Designing a minibinder against micrococcal nuclease

The target is a micrococcal nuclease from Flavobacteriaceae.

Target sequence: MRNLIFFLLAPMLVFAQIEGKVVKVKDGDTVVVLDQDKRTHTIRVADIDCPEYAQPYSKVAKKFTSDEIYFKEVMVISKGKDRYGRTIGFIRYGEGKDLSRELLKCGYAWHYKKYSKDKSLADIEVEAKERGLGLWQDTAPVPPWEWRRNH

Starting binder: QPSLADFFSEDQLESMIEFAARVLKQIPERAGDEGDEEEDRRREALHEVLDIAIKLLEEKRAAQ

Predicted starting complex, target first:
Amino acid sequence: MRNLIFFLLAPMLVFAQIEGKVVKVKDGDTVVVLDQDKRTHTIRVADIDCPEYAQPYSKVAKKFTSDEIYFKEVMVISKGKDRYGRTIGFIRYGEGKDLSRELLKCGYAWHYKKYSKDKSLADIEVEAKERGLGLWQDTAPVPPWEWRRNH
Amino acid sequence: QPSLADFFSEDQLESMIEFAARVLKQIPERAGDEGDEEEDRRREALHEVLDIAIKLLEEKRAAQ
């Protein structure tokens, strides 16, 4: 049993994982993690987009992320780095929580369909819209990628 | 010319980051409608310490 589990888990260690404490929340989808090797990592949450600075619900999304993970241990599953050196990844915390899903459930982020075909994320976004949660309280909310284009 | 990062070890910078972040977690951003100007100044100072310590640690690691 033990040796079989170890053998089956070895290929899964190919994924880059960062474990550490969230030491700063820059906005709803961007945080800084300090790892056990004294390296800081700026993490951009994959597959979603929170409201931009000065956009409605930006402060609410930031507060939510802070309440969920600030100064807590998290696991980051890296998808790679962007051109700015940020780690693009999924943030896992608590007992099976994923920050992108929690933000979508509350209506504090958009599923970024240009870069993500994950149906489960799309379904979570639809549920939040139908319930009028968070940013979906507005009748015509502007997605962050459209806001960036016009500001 | 020596950089500011040369005055601190990685351990010292990590400790500064953890301390500032821990205290900031314990100081609420607002307490209702009444502001505490002294607490606001303390919070702002801790954010500055946190930001500087993060920058210096990143600078130190990049030089390796």
């Amino acid at each position: 049993m033990r040796n079989l589990i170890f053998f089956l888990l070895a290929p899964m260690l190919v994924f880059a994982q960062i474990e550490g404490k969230v030491v700063k929340v820059k906005d709803g989808d961007t945080v800084v993690v300090l790892d056990q090797d004294k390296r800081t990592h700026t993490i951009r949450v994959a597959d979603i987009d929170c409201p931009e600075y000065a956009q409605p619900y930006s402060k609410v999304a930031k507060k939510f992320t802070s309440d969920e993970i600030y100064f807590k241990e998290v696991m980051v599953i890296s998808k790679g780095k962007d051109r700015y050196g940020r780690t693009i990844g999924f943030i896992r915390y608590g007992e099976g929580k994923d920050l992108s899903r929690e933000l979508l459930k509350c209506g504090y982020a958009w599923h970024y369909k240009k870069y993500s075909k994950d149906k489960s994320l799309a379904d979570i976004e639809v549920e939040a819209k139908e319930r009028g949660l968070g940013l979906w309280q507005d009748t015509a909310p502007v997605p962050p990628w459209e806001w960036r284009r016009n500001h | 010319q020596p950089s500011l990062a040369d005055f601190f070890s990685e351990d010292q910078l990590e400790s500064m980051i953890e301390f500032a972040a821990r205290v900031l977690k314990q100081i609420p951003e607002r307490a209702g409608d009444e502001g505490d100007e002294e607490e606001d100044r303390r919070r702002e100072a801790l954010h500055e310490v946190l930001d500087i310590a993060i920058k210096l640690l990143e600078e130190k690691r990049a030089a390796q």

Every structure and every effect on binding described here is computed, not measured.

1. The first mutant changes the binder's glutamate 18 to isoleucine. In the first helix, Glu18 only grazes the target's Lys21, Leu34 and Phe71. The predicted hold on the target becomes much tighter. Ile18 settles against those same residues, probably because a branched hydrocarbon suits the leucine, the aromatic ring and the lysine's long stem better than a carboxylate does. This mutant becomes the running best.

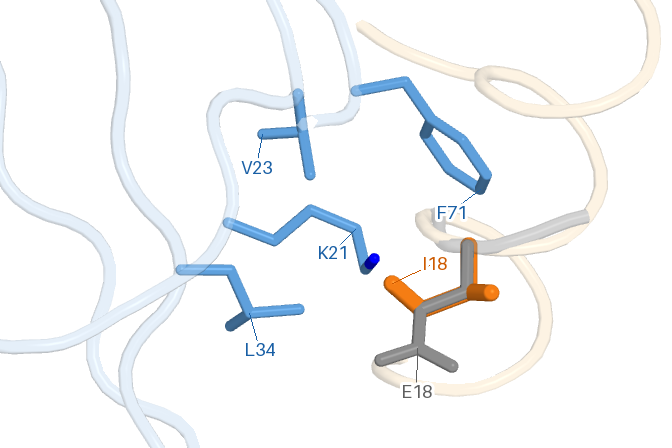
Glutamate 18 to isoleucine beside target Lys21, Val23, Leu34 and Phe71, with the old side chain gray, the new one orange and the target's residues blue. Throughout, dashed lines are the polar contacts of just the one model drawn; the discussion ignores those that don't recur across predictions.

2. One turn earlier, glutamate 14 changes to valine. Glu14 lies against the target's Lys38. Predicted affinity is essentially unchanged. Val14 rests on the same lysine, which suggests that the acid is dispensable here. The mutation is not kept.

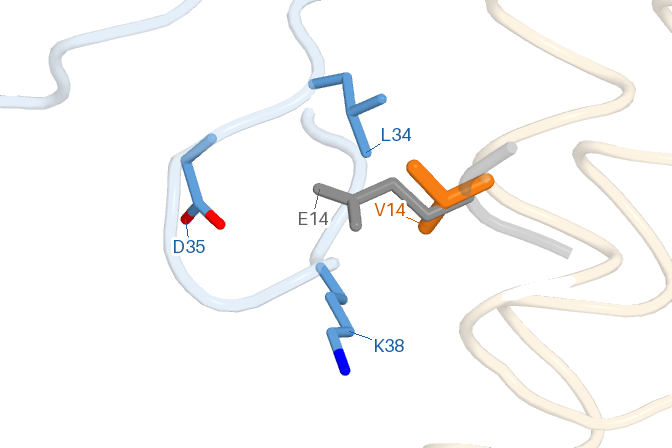
Glutamate 14 to valine, with target Leu34, Asp35 and Lys38.

3. The second helix takes leucine 50 to phenylalanine and arginine 61 to glutamate. Leu50 contacts target Lys24, while Arg61 hydrogen-bonds to the backbone of target Asp37 and leans on target Arg39 despite their like charges. In predicted binding, this is a large step backward from the running best. The binder docks differently, with Phe50 on the target's Leu34 and Lys38, and Glu61 on its Tyr70 and Phe71. Either the added bulk or the reversed charge could be responsible, and both are dropped.

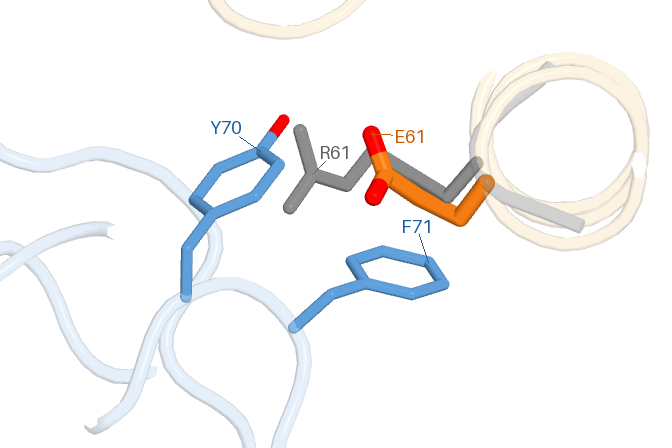
Arginine 61 to glutamate near target Tyr70 and Phe71, with the old binder laid onto the new pose.

4. Next come leucine 57 to phenylalanine and arginine 61 to lysine. Leu57 brushes the target's Leu34, Lys38 and Thr40, and Arg61 sits by its Asp37 and Arg39. Computed affinity turns out lower. Phe57 makes fuller contact with the leucine's neighbors, and Lys61 bonds to the backbone of target Lys38, but the binder's Ile54 loses target Thr40. The ring may be nudging the helix out of place, though the lysine could contribute. Neither is kept.

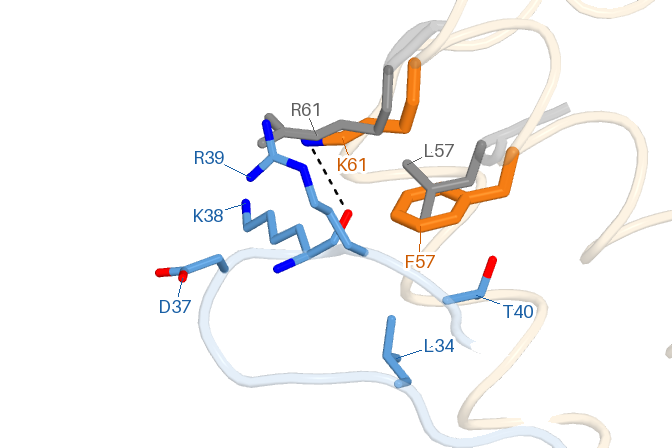
Leucine 57 to phenylalanine and arginine 61 to lysine, with target Leu34, Asp37, Lys38, Arg39 and Thr40.

5. This mutant pairs isoleucine 18 to threonine with alanine 21 to leucine. Ile18 touches target Lys21, Leu34 and Phe71. The binder's Ala21 nestles against target Val23 and Phe71, with a backbone hydrogen bond to target Tyr70. With both applied, binding is expected to be greatly reduced. No reliable docking emerges, so there are no new contacts to interpret. Threonine offers less nonpolar surface, and leucine may not fit the alanine's space. Both are discarded.

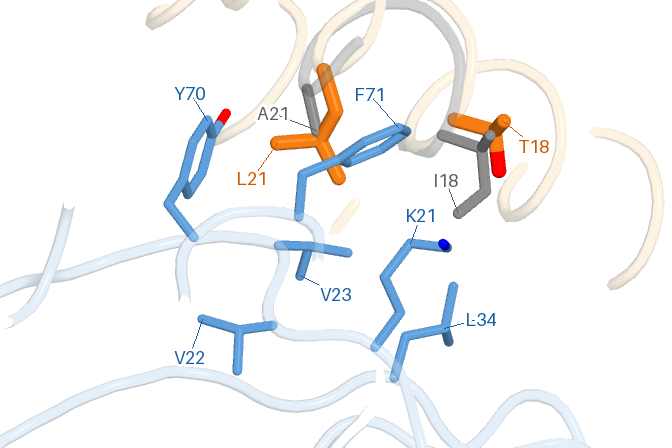
Isoleucine 18 to threonine and alanine 21 to leucine, laid onto the earlier design's pose near target Lys21, Val23, Leu34, Tyr70 and Phe71.

6. Here the mutations are arginine 22 to isoleucine and arginine 61 to lysine. Arg22 rests on target Phe71, and Arg61 bonds to the backbone of target Asp37. The modelled hold is neither tighter nor looser. Ile22 and Lys61 preserve those contacts. Since lysine is tolerated here, Phe57 looks the likelier cause of the loss in mutant 4. The running best stands.

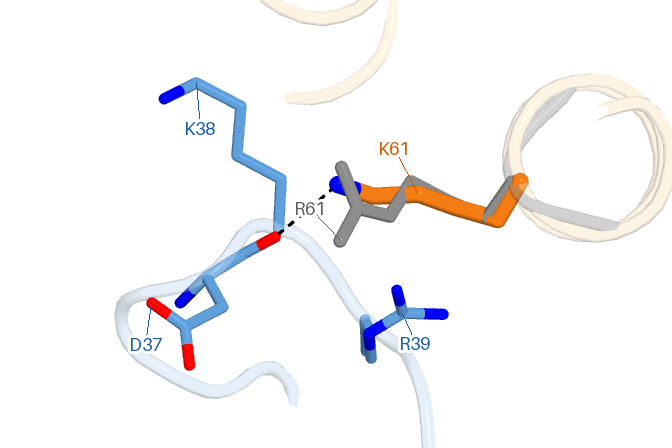
Arginine 61 to lysine, with target Asp37, Lys38 and Arg39.

7. Two neighbors change together, leucine 57 to arginine and glutamate 58 to leucine. Leu57 skims the target's Leu34, Lys38 and Thr40, and Glu58 hydrogen-bonds to that threonine. Predicted affinity is sharply reduced, and the complex has no dependable structure. Arginine would bring positive charge toward the target's Lys38 and Arg39, while leucine cannot make the side-chain hydrogen bond. Either could do the damage, and neither is carried forward.

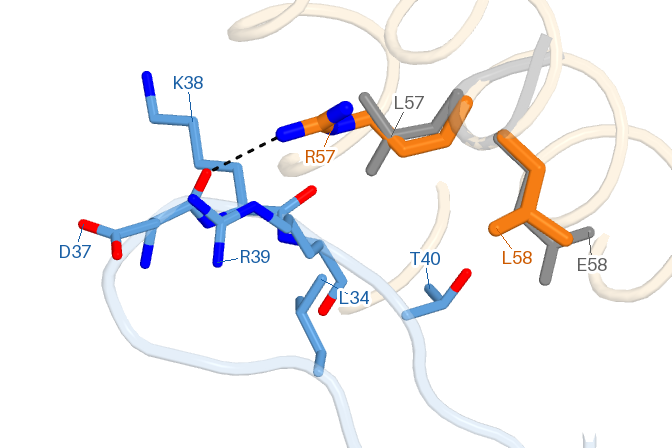
Leucine 57 to arginine and glutamate 58 to leucine, with target Leu34, Asp37, Lys38, Arg39 and Thr40.

8. Opposite ends of the first helix take glutamate 10 to phenylalanine and proline 28 to lysine. Glu10 hardly reaches target Lys38, and Pro28 has no consistent partner. In predicted binding, the pair is an improvement over the running best. Phe10 remains peripheral, but Lys28 meets the target's Ser66 and Asp67 and forms a salt bridge with the aspartate. The binder's Glu14 also gains a salt bridge to target Lys38. Lys28 is the more plausible source of the gain, though it is not tested alone. Both mutations join Ile18 in the new running best.

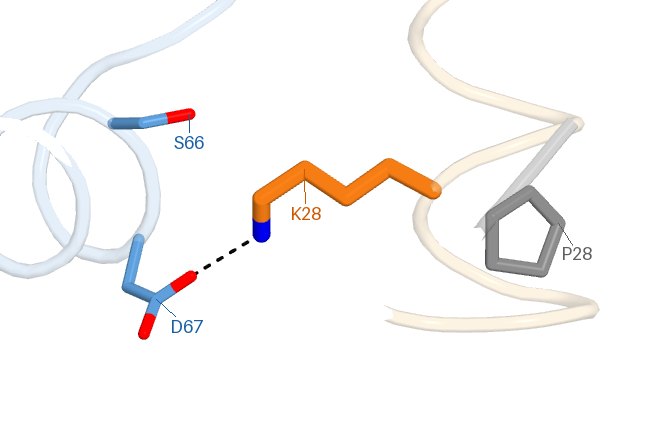
Proline 28 to lysine, with target Ser66 and Asp67.

9. The binder now takes phenylalanine 19 to tyrosine and glutamate 39 to glutamine, at positions with no lasting target contact. Computed affinity turns out about the same. The new side chains also stay off the interface, which probably explains the result. The binder's Lys28 loses its close fit against target Ser66 and Asp67 at no evident cost. Neither mutation is kept.

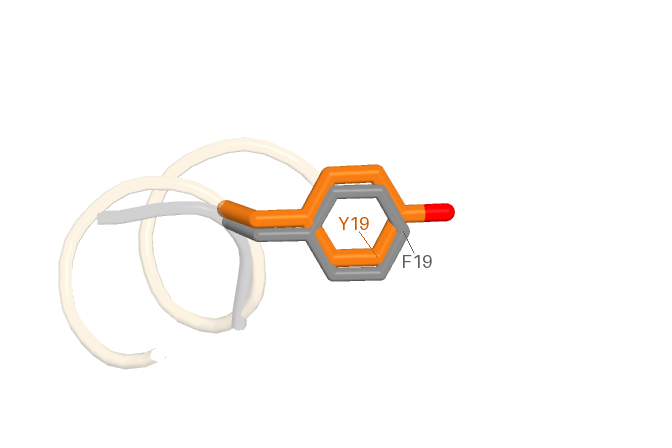
Phenylalanine 19 to tyrosine, with no target residue close enough to draw.

10. Changing glutamate 58 to aspartate shortens the side chain that hydrogen-bonds to target Thr40. Binding is predicted to be maintained. Asp58 makes the same bond, so either acid seems able to reach. Glu58 stays.

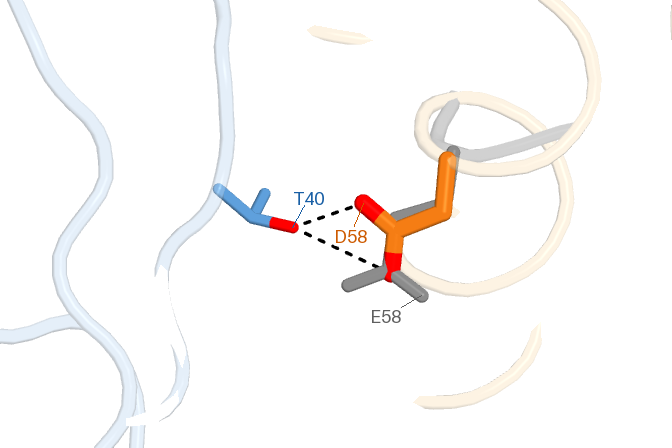
Glutamate 58 to aspartate, with target Thr40.

11. This mutant combines arginine 22 to methionine with leucine 50 to valine. Arg22 contacts target Phe71, and Leu50 contacts target Lys24. The predicted hold is much as before. Met22 covers the ring as arginine and isoleucine do, suggesting that a hydrocarbon stretch is enough. Val50 gives up the lysine and only brushes target Val23, so that contact appears expendable. Neither is adopted.

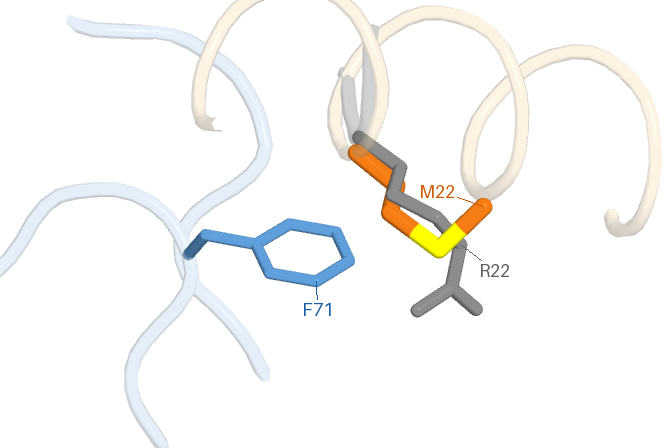
Arginine 22 to methionine, with target Phe71.

12. Isoleucine 54 to valine trims a carbon from a side chain resting on target Thr40. Modelled affinity is about unchanged. Val54 still reaches the threonine, so the smaller branched residue apparently suffices. Ile54 is retained.

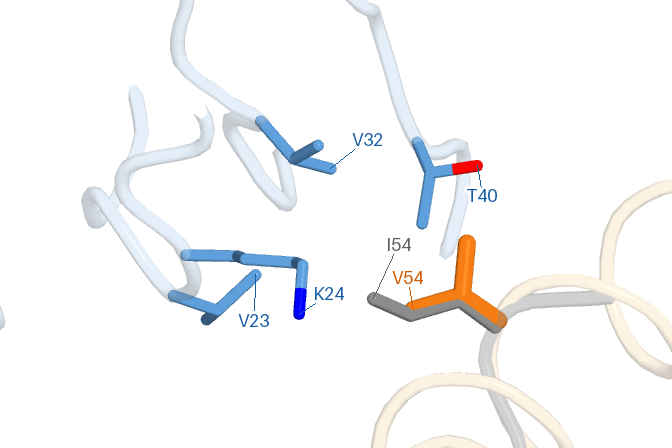
Isoleucine 54 to valine, with target Val23, Lys24, Val32 and Thr40.

13. Next are aspartate 33 to asparagine and arginine 61 to valine. Asp33 lies in the binder's loop without a regular partner. Arg61 now bonds to the backbones of target Asp37 and Lys38 and leans on target Arg39. For predicted binding, this is neither a gain nor a loss. Asn33 stays clear, while Val61 touches the target's arginine but loses the hydrogen bonds. Those bonds may matter little, or relief from charge repulsion may offset them. The running best is unchanged.

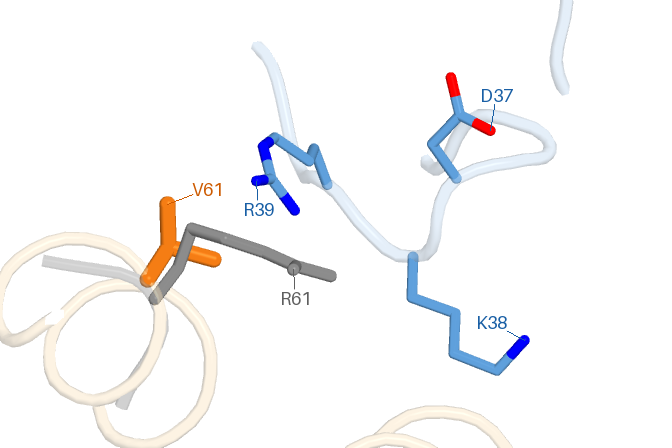
Arginine 61 to valine, with target Asp37, Lys38 and Arg39.

14. Each helix gets a mutation, leucine 24 to alanine and arginine 61 to proline. Leu24 lies on target Tyr70, and Arg61 engages target Asp37, Lys38 and Arg39. Computed affinity turns out far lower. Ala24 scarcely reaches the tyrosine, and the binder's Pro61 and Leu57 make backbone hydrogen bonds to target Arg39. Lost nonpolar contact, a helix distorted by proline, or both could explain the drop. Both are rejected.

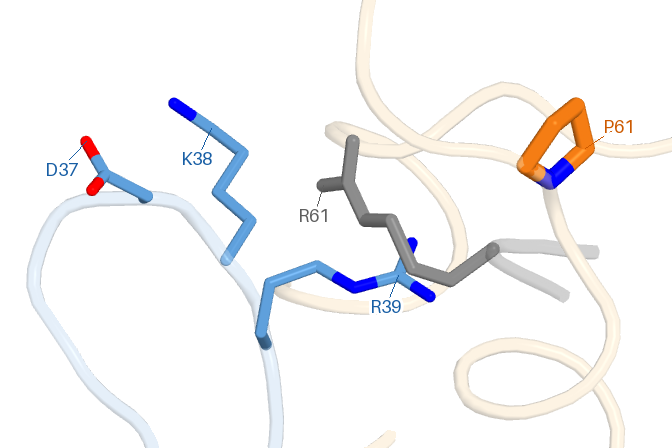
Arginine 61 to proline, with target Asp37, Lys38 and Arg39.

15. Phenylalanine 10 to tyrosine adds a hydroxyl to a ring that only grazes target Lys38. Binding is expected to hold steady. Tyr10 is just as peripheral, and the hydroxyl seems to find no partner. Phe10 remains.

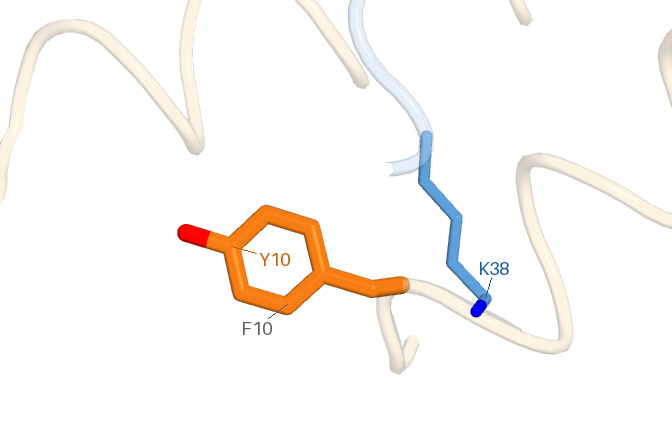
Phenylalanine 10 to tyrosine, with target Lys38.

16. In the binder's loop, aspartate 33 changes to tyrosine. Asp33 makes no persistent contact with the target. The predicted hold neither tightens nor loosens. Like asparagine, the larger tyrosine finds no stable partner, probably because the position lies outside the interface. It is not kept.

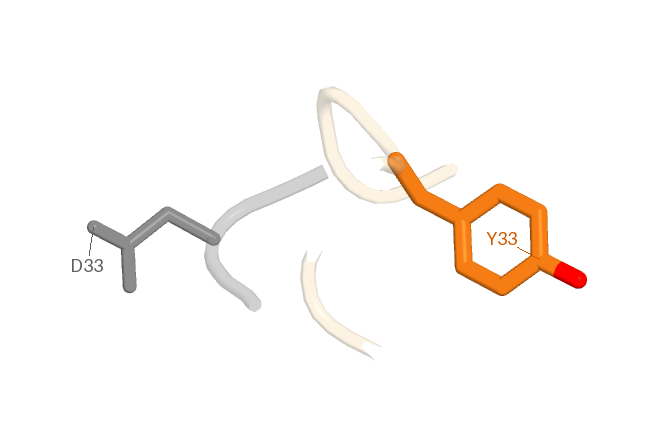
Aspartate 33 to tyrosine, with the old binder laid onto the new pose and no target residue close enough to draw.

17. This mutant carries alanine 21 to valine and lysine 28 to phenylalanine. Ala21 fits against target Val23 and Phe71 and bonds through the backbone to target Tyr70, while Lys28 pairs with target Asp67. Predicted affinity is greatly reduced. Val21 touches the alanine's neighbors but loses the hydrogen bond, and the binder's Ile17 leaves target Leu34. Phe28 lies on target Ser66 and Asp67 without a salt bridge. Crowding at position 21 would also fit mutant 5, but the lost charge pair may matter too. Neither mutation is kept.

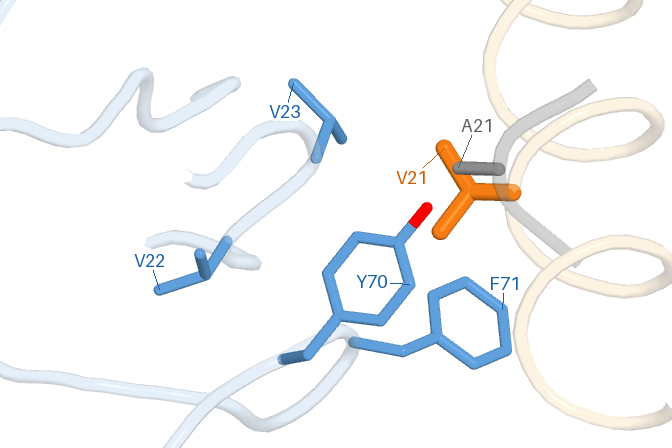
Alanine 21 to valine, with target Val22, Val23, Tyr70 and Phe71.

The best design overall is mutant 8, which carries glutamate 10 to phenylalanine, glutamate 18 to isoleucine and proline 28 to lysine. It is predicted to bind far better than the starting binder, through a confidently modelled interface.

Final binder: QPSLADFFSFDQLESMIIFAARVLKQIKERAGDEGDEEEDRRREALHEVLDIAIKLLEEKRAAQ

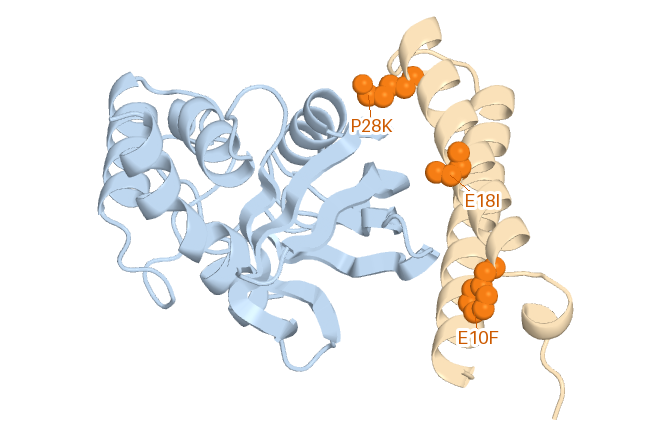
The final complex, with the target pale blue, the binder pale orange and the side chains that differ from the start as orange spheres.

Against this target, the predictions favor a nonpolar face on the binder's first helix, covering the target's Val23, Leu34, Tyr70 and Phe71. Isoleucine at binder position 18 has the clearest support, flanked by Ile17, a small Ala21, Leu24 and the stem of Lys25. Position 22 accepts several side chains that can lie on the target's Phe71. Complementary charges line the edges: binder Lys28 meets target Asp67, binder Asp11 and Glu14 meet target Lys38, and binder Asp51 meets target Lys24, although valine also serves at 14. On the second helix, a branched nonpolar residue at 54 and an acid at 58 suit the target's Thr40, while 61 tolerates arginine, lysine or valine.

The predictions disfavor designs that enlarge Ala21, shrink Leu24, put phenylalanine at 50, or put phenylalanine or arginine at 57. The same goes for threonine at 18, nonpolar residues in place of Lys28 or Glu58, and glutamate or proline at 61. Each of these warnings comes from paired mutations, so the blame on any single residue remains uncertain.